# Interface edits in a minibinder against a DUF2383 domain-containing protein

The target was a DUF2383 domain-containing protein from *Luteolibacter ambystomatis*.

Target sequence: MNYNGACIRICEALLHAECGARLGWSMSASQLGSDVELTAVNQSLSCHESNILRLRNHLRALEASPMCDIEPDEQLLRAFAEADACEHSGPVLDYLQRIETSLIEAYESALASPDTMPGIRDSIRLVLLPSVEAVLIRLKELPLPKAR

Starting binder sequence: SLIDELRDALAEASDDSEDIIFVYDIVLQIERFYERAAARGGDPARLSRRARRLRRLFEFRYPDPAAVASPEQRRALGLAREALERLEEELRR

Predicted complex (target, then binder):
Amino acid sequence: MNYNGACIRICEALLHAECGARLGWSMSASQLGSDVELTAVNQSLSCHESNILRLRNHLRALEASPMCDIEPDEQLLRAFAEADACEHSGPVLDYLQRIETSLIEAYESALASPDTMPGIRDSIRLVLLPSVEAVLIRLKELPLPKAR
Amino acid sequence: SLIDELRDALAEASDDSEDIIFVYDIVLQIERFYERAAARGGDPARLSRRARRLRRLFEFRYPDPAAVASPEQRRALGLAREALERLEEELRR
């Protein structure tokens, strides 16, 4: 009971962070209009969607609610609004880098926690974290922004 | 309103679906586009170009919303496409 409760909270926090990252990419799509950027946005959305599904399944296996928090984090929305105010995509790309870096740190903290159950620890190590690391790599490979 | 219909469709659909979660993100963005258009200093032409980019992403991901197996997901995706088209048109005016 107590062991499951702590692991549930870890999964819920990771799910919330993944939903925030997904929303961040979705909102940023309006500034990322080239064909290369569209492909990168879709790939990144797909990666976060896949991770969300896994985290939901972990929560179901723990008999906890698999719901994403549909209400977006106010801090995330304010950070996006600041980045989106610029006429070019540079600040939005920086915003996305911060999100992905923060998410990687959350996964690394979960791996370090003794409360993370072995099966979920394996899921993070082998699937969830590598997927986010790949998103960050692709993000850093996008061309430098130009005025449109 | 079309946004109200879309929120009703989302409430009826399974929230486990990635398609429904994406539609929810679309609803939030449409609402924010309208808020930005109504705000002092809003730039409808710029917002219209940005709305078009969001519609392009939607169409890239869902070129045929009617082909989705779940009736609830089909309804939500269809309404989302319609809402994006309307948003883009209204911002262009």

All structures and outcomes were computed predictions, and none was tested experimentally.

## 1. Binder positions 21 and 57

With leucine in place of Ile21 (helix 2) and phenylalanine in place of Leu57 (helix 3), the modelled interface improved. Ile21 had rested on target Arg22, whereas leucine made a backbone hydrogen bond to it and reached Glu49, Ile52 and Leu53. Phe57 kept leucine's mostly nonpolar site of target Ala29, Leu38, Val41, Asn42 and Leu45, perhaps filling it better. Either edit could have been responsible, and both were carried forward.

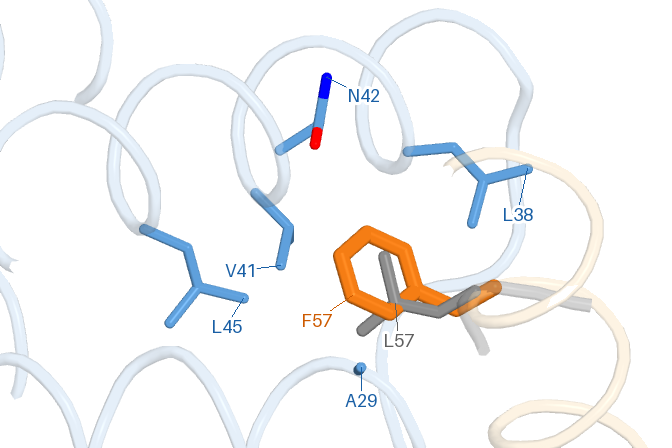
Phenylalanine in place of Leu57 beside target Ala29, Leu38, Val41, Asn42 and Leu45, with the old side chain gray, the new one orange and target residues blue. Here and below, any dashes link polar atoms that lie close in one sampled model; some don't hold up in repeat predictions, and the text doesn't count them.

## 2. Binder positions 50 and 60

Methionine in place of Arg50 and valine in place of Phe60, both in helix 3, left computed binding about level and were not kept. Met50 still lay against target Ser30 and Gln31 but lost the Gln31 hydrogen bond and Asp84 salt bridge. Binder Arg46 paired with Asp84 instead, possibly compensating. The smaller Val60 retained target Asn42 but lost Leu38 and Thr39.

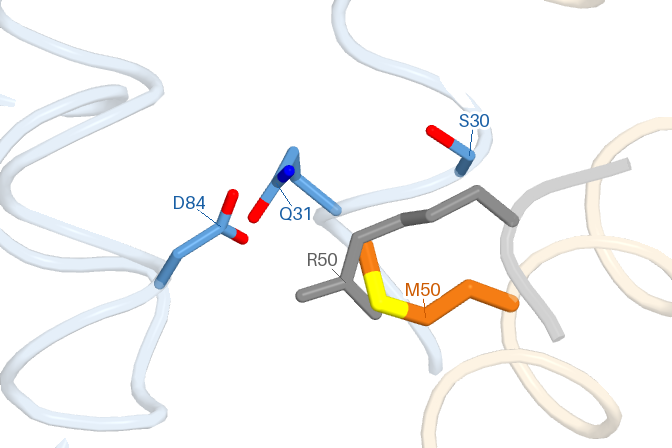
Methionine in place of Arg50, with target Ser30, Gln31 and Asp84.

## 3. Binder positions 21 and 50

The calculation was indifferent to valine in place of Leu21 with asparagine in place of Arg50, so neither was adopted. Val21 touched target Arg22 and Glu49 but fell short of Ile52 and Leu53, while Asn50 kept only target Ser30. The lost contacts were apparently dispensable, or offset by new packing elsewhere.

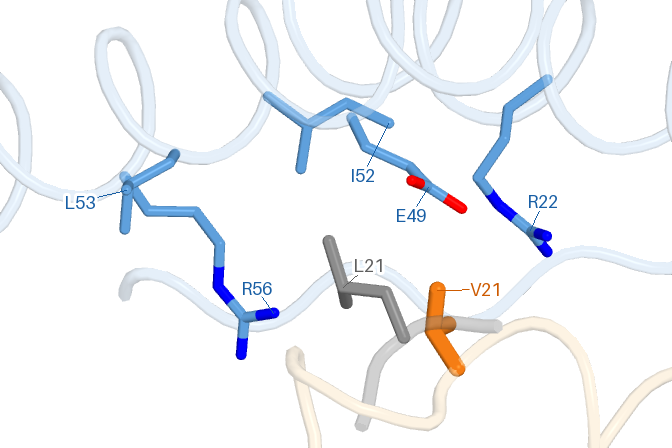
Valine in place of Leu21, with target Arg22, Glu49, Ile52 and Leu53.

## 4. Binder positions 53 and 57

Tyrosine in place of Arg53 and methionine in place of Phe57, both in helix 3, lowered computed binding and were dropped. Tyr53 lay against target Ser30 and Gly33 without arginine's hydrogen bond to the Gln31 backbone. Met57 held target Ala29 and Leu38 but left Val41, Asn42 and Leu45. Poorer coverage of this patch was a plausible cause, although neither edit was tested alone.

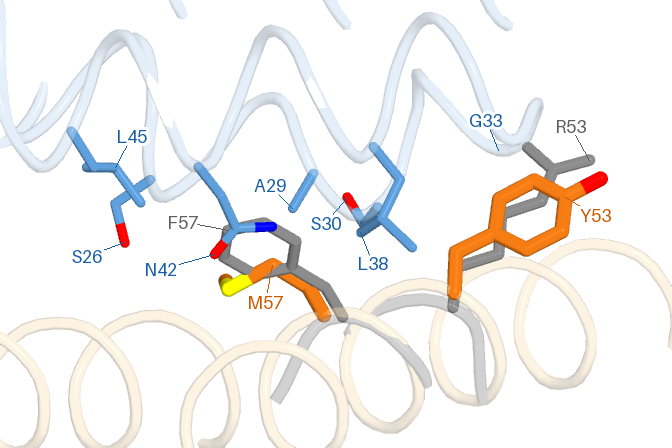
Tyrosine in place of Arg53 and methionine in place of Phe57, with target Ala29, Ser30, Gly33, Leu38, Asn42 and Leu45.

## 5. Binder positions 21 and 46

A mutant with tyrosine in place of Leu21 and alanine in place of Arg46 (helix 3) roughly matched the best design so far in the calculation and did not replace it. Tyr21 traded target Glu49, Ile52 and Leu53 for packing and a hydrogen bond with target Arg56, staying beside Arg22. Ala46 gave up target Asp84 and the Glu87 salt bridge, suggesting that neither was essential.

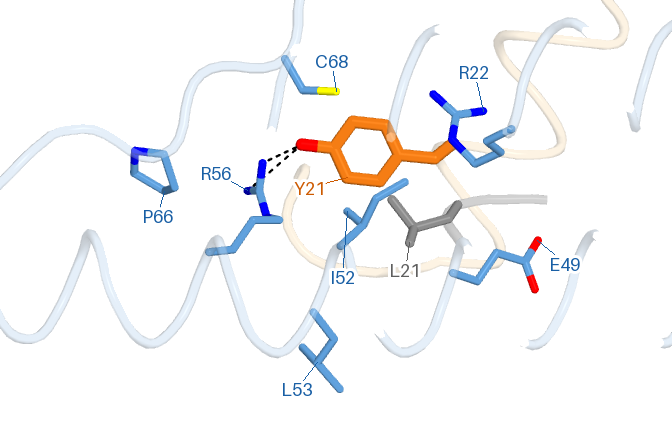
Tyrosine in place of Leu21, with target Arg22, Glu49, Ile52, Leu53 and Arg56.

## 6. Binder position 53

Lysine in place of Arg53 made little difference to the modelled interface, and arginine stayed. Also long and positively charged, lysine preserved the packing on target Ser30 and the hydrogen bond to the Gln31 backbone, adding some packing on Gln31.

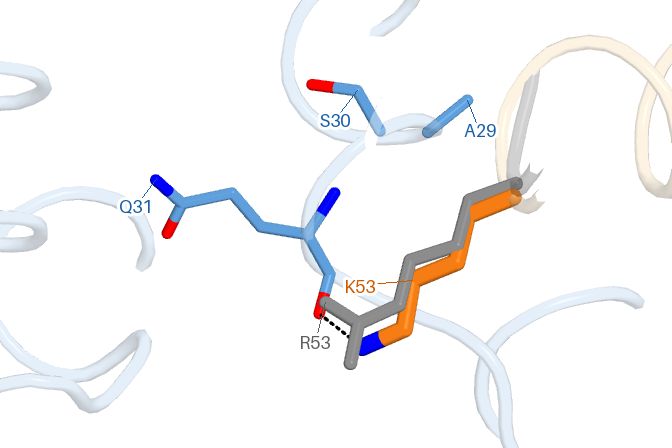
Lysine in place of Arg53, with target Ala29, Ser30 and Gln31.

## 7. Binder positions 32 and 50

Computed binding fell sharply with lysine in place of Arg32 (helix 2) and valine in place of Arg50, and both were discarded. Arg32 had only grazed target Met27 and Leu77, and lysine grazed just Leu77. Val50 lost target Gln31 and Asp84 and scarcely reached Ser30. Because the tolerated methionine and asparagine had both packed on Ser30, short, branched valine may have fitted poorly, though Lys32 could also have contributed.

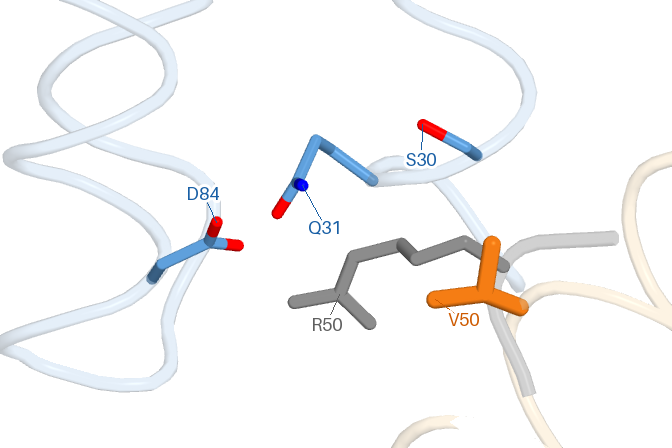
Valine in place of Arg50, with target Ser30, Gln31 and Asp84.

## 8. Binder positions 29 and 57

Alanine in place of Gln29 (helix 2) with tryptophan in place of Phe57 was strongly disfavored by the calculation and was not retained. Alanine lost glutamine's hydrogen bonds to target Ser26 and its packing on Met27. Trp57 reached target Ser26 and hydrogen-bonded to Asn42 but left Leu38. The gap at position 29, an oversized ring at 57, or both could have been responsible.

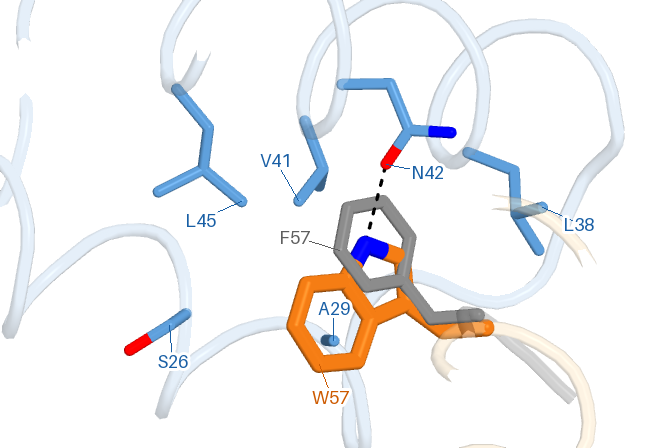
Tryptophan in place of Phe57, with target Ser26, Ala29, Leu38, Val41, Asn42 and Leu45.

## 9. Binder position 61

With serine in place of Arg61 (helix 3), the modelled interface deteriorated severely, and the binder could not be placed reliably. Arginine had hydrogen-bonded to target Asn42 and Ser46, lain against Asn42 and Leu45, and formed a salt bridge with Glu49. Short, uncharged serine presumably could not replace this network, so arginine stayed.

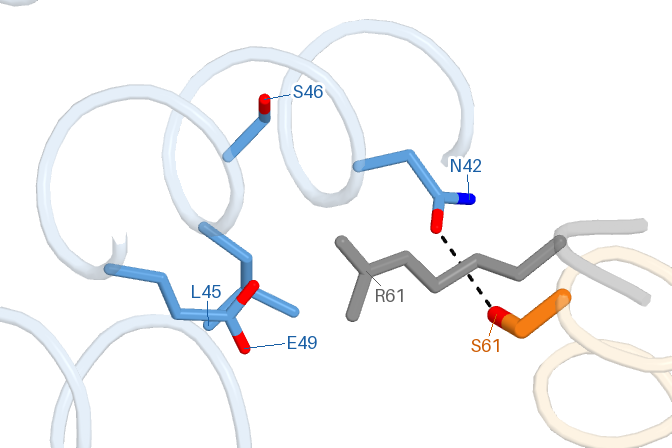
Serine in place of Arg61, with target Asn42, Leu45, Ser46 and Glu49.

## 10. Binder position 56

Methionine in place of Arg56 (helix 3) was predicted to neither help nor hurt appreciably and was set aside. Neither side chain touched the target consistently in this comparison, which probably explained the tolerance.

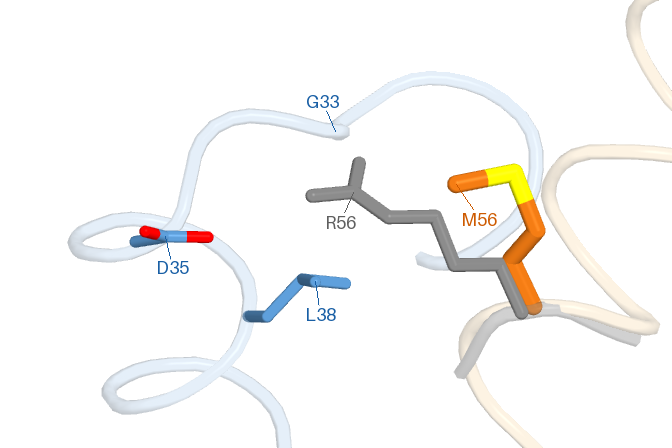
Methionine in place of Arg56, with target Gly33, Asp35 and Leu38.

## 11. Binder positions 29 and 34

Arginine in place of Gln29 and isoleucine in place of Tyr34, both in helix 2, were expected to hurt greatly and were rejected. The binder's placement became too uncertain to assign new contacts. Arginine may have fitted poorly at glutamine's site on target Ser26 and Met27. Alternatively, Tyr34, which lacked stable target contacts, may have supported the binder's fold.

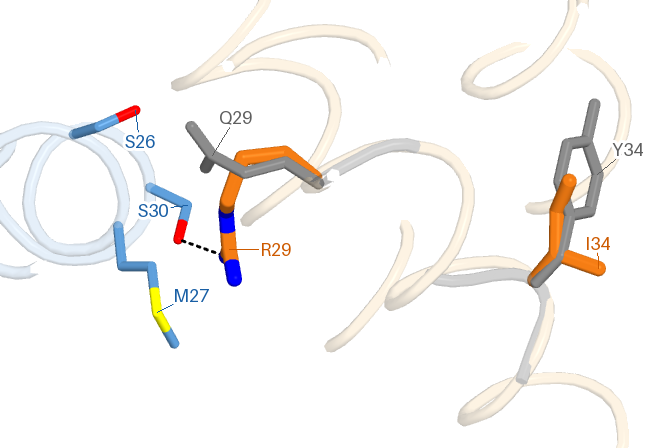
Arginine in place of Gln29 and isoleucine in place of Tyr34, with target Ser26, Met27 and Ser30.

## 12. Binder positions 16 and 60

Computed binding held roughly steady with glutamate in place of Asp16, in the loop before helix 2, and valine in place of Phe60. Neither edit was kept. The longer acid moved its salt bridge from target Arg60 to target Arg56, apparently an even exchange. Val60 again touched only target Asn42, suggesting that the ring was dispensable.

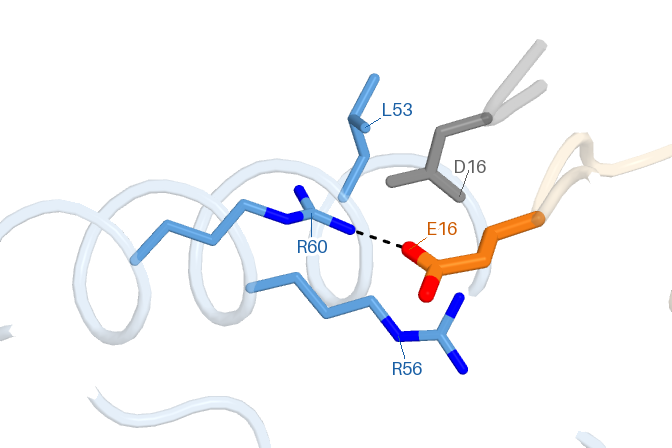
Glutamate in place of Asp16, with target Leu53, Arg56 and Arg60.

## 13. Binder positions 53 and 61

Lysine in place of Arg53 together with glutamate in place of Arg61 drove computed binding far down, and the mutant was discarded. Lys53 touched only target Ser30, but this edit had been neutral alone, which implicated Glu61. Glutamate kept only packing on target Asn42, losing the hydrogen bonds and salt bridge, and its charge probably opposed target Glu49.

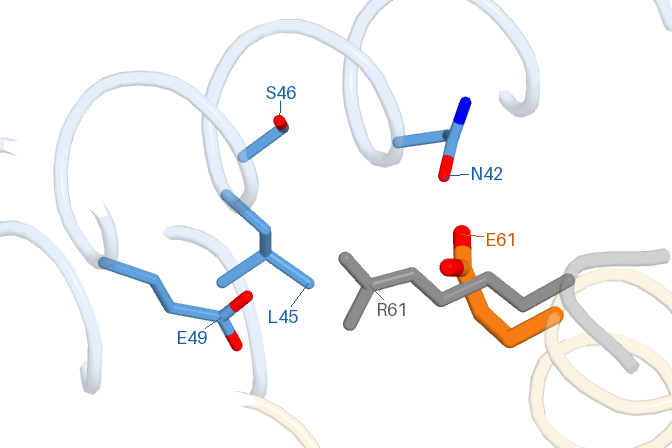
Glutamate in place of Arg61, with target Asn42, Leu45, Ser46 and Glu49.

## 14. Binder positions 18 and 33

The calculation favored glutamine in place of Glu18 with methionine in place of Phe33, both in helix 2, and this mutant became the best design so far. Gln18 still lay against target Glu49 but no longer brought a negative charge close to it. Met33, like phenylalanine, only brushed target Ser30. Relief of repulsion was the likelier explanation, though the edits were not separated.

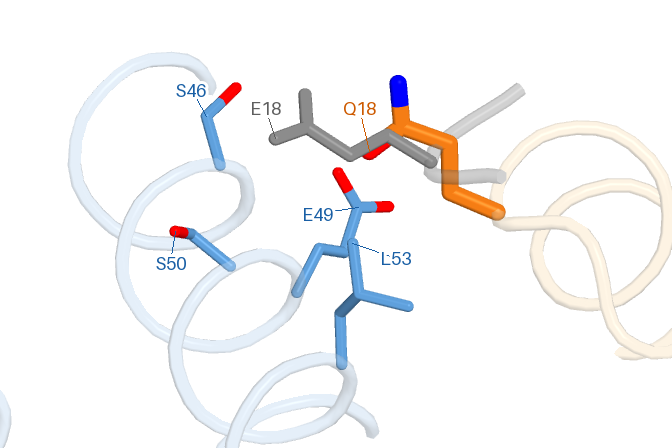
Glutamine in place of Glu18, with target Ser46, Glu49, Ser50 and Leu53.

## 15. Binder position 29

Isoleucine in place of Gln29 raised computed binding and was carried forward. In the preceding design, glutamine had packed on target Met27 without its earlier hydrogen bonds to Ser26. Isoleucine packed on both, suggesting that a medium-sized nonpolar side chain suited this surface. Binder Gln18 also gained a hydrogen bond to the backbone of target Ser46.

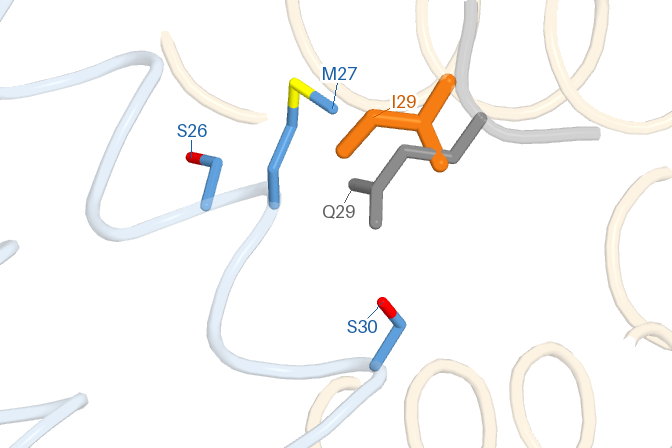
Isoleucine in place of Gln29, with target Ser26, Met27 and Ser30.

## 16. Binder positions 54 and 56

Glutamine in place of Leu54 and asparagine in place of Arg56, both in helix 3, left the modelled interface about as good as before and were not adopted. Gln54 stayed against target Ser30 and added hydrogen bonds to the Ser26 and Met27 backbones. Asn56 lost the salt bridge to target Asp35 and the hydrogen bond to the Gly33 backbone that arginine made in this design. Gains and losses may have cancelled.

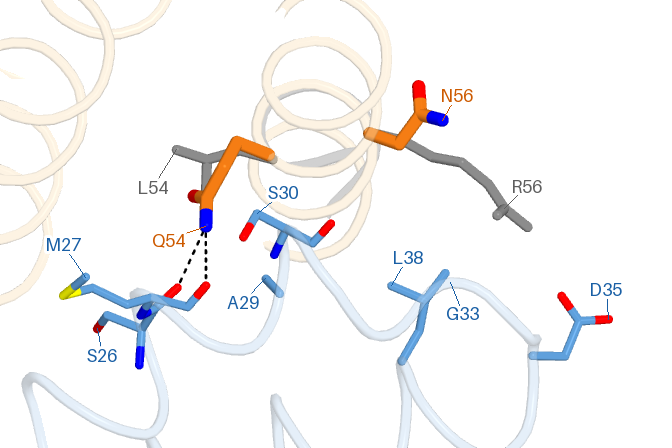
Glutamine in place of Leu54 and asparagine in place of Arg56, with target Ser26, Met27, Ser30, Gly33 and Asp35.

## Final design and target preferences

Mutant 15 was the best overall, carrying Gln18, Leu21, Ile29, Met33 and Phe57. Its interface was confidently modelled and was predicted to be far better than that of the starting binder.

Final binder sequence: SLIDELRDALAEASDDSQDILFVYDIVLIIERMYERAAARGGDPARLSRRARRLRRFFEFRYPDPAAVASPEQRRALGLAREALERLEEELRR

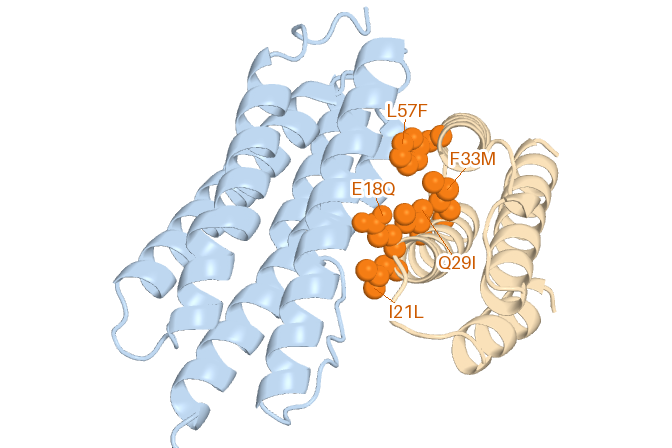
The final complex, with the target pale blue, the binder pale orange and side chains that differ from the start as orange spheres.

The predictions most clearly favored arginine at binder position 61, spanning target Asn42 to Glu49, and isoleucine at 29, against target Ser26 and Met27. Paired edits also pointed to phenylalanine at 57, covering the target's Leu38, Val41 and Leu45 patch, and to neutral glutamine at 18, beside target Glu49. Binder Asp25 formed a salt bridge with target Arg22 in both the starting and final designs but was never varied. Binder positions 16, 21, 46, 56 and 60 tolerated the alternatives tried, and 53 accepted lysine.

The calculations argued against a short or acidic side chain at binder position 61. Less certainly, because each came with a second edit, they disfavored an acid at 18, alanine or arginine at 29, valine at 50, and methionine or tryptophan at 57.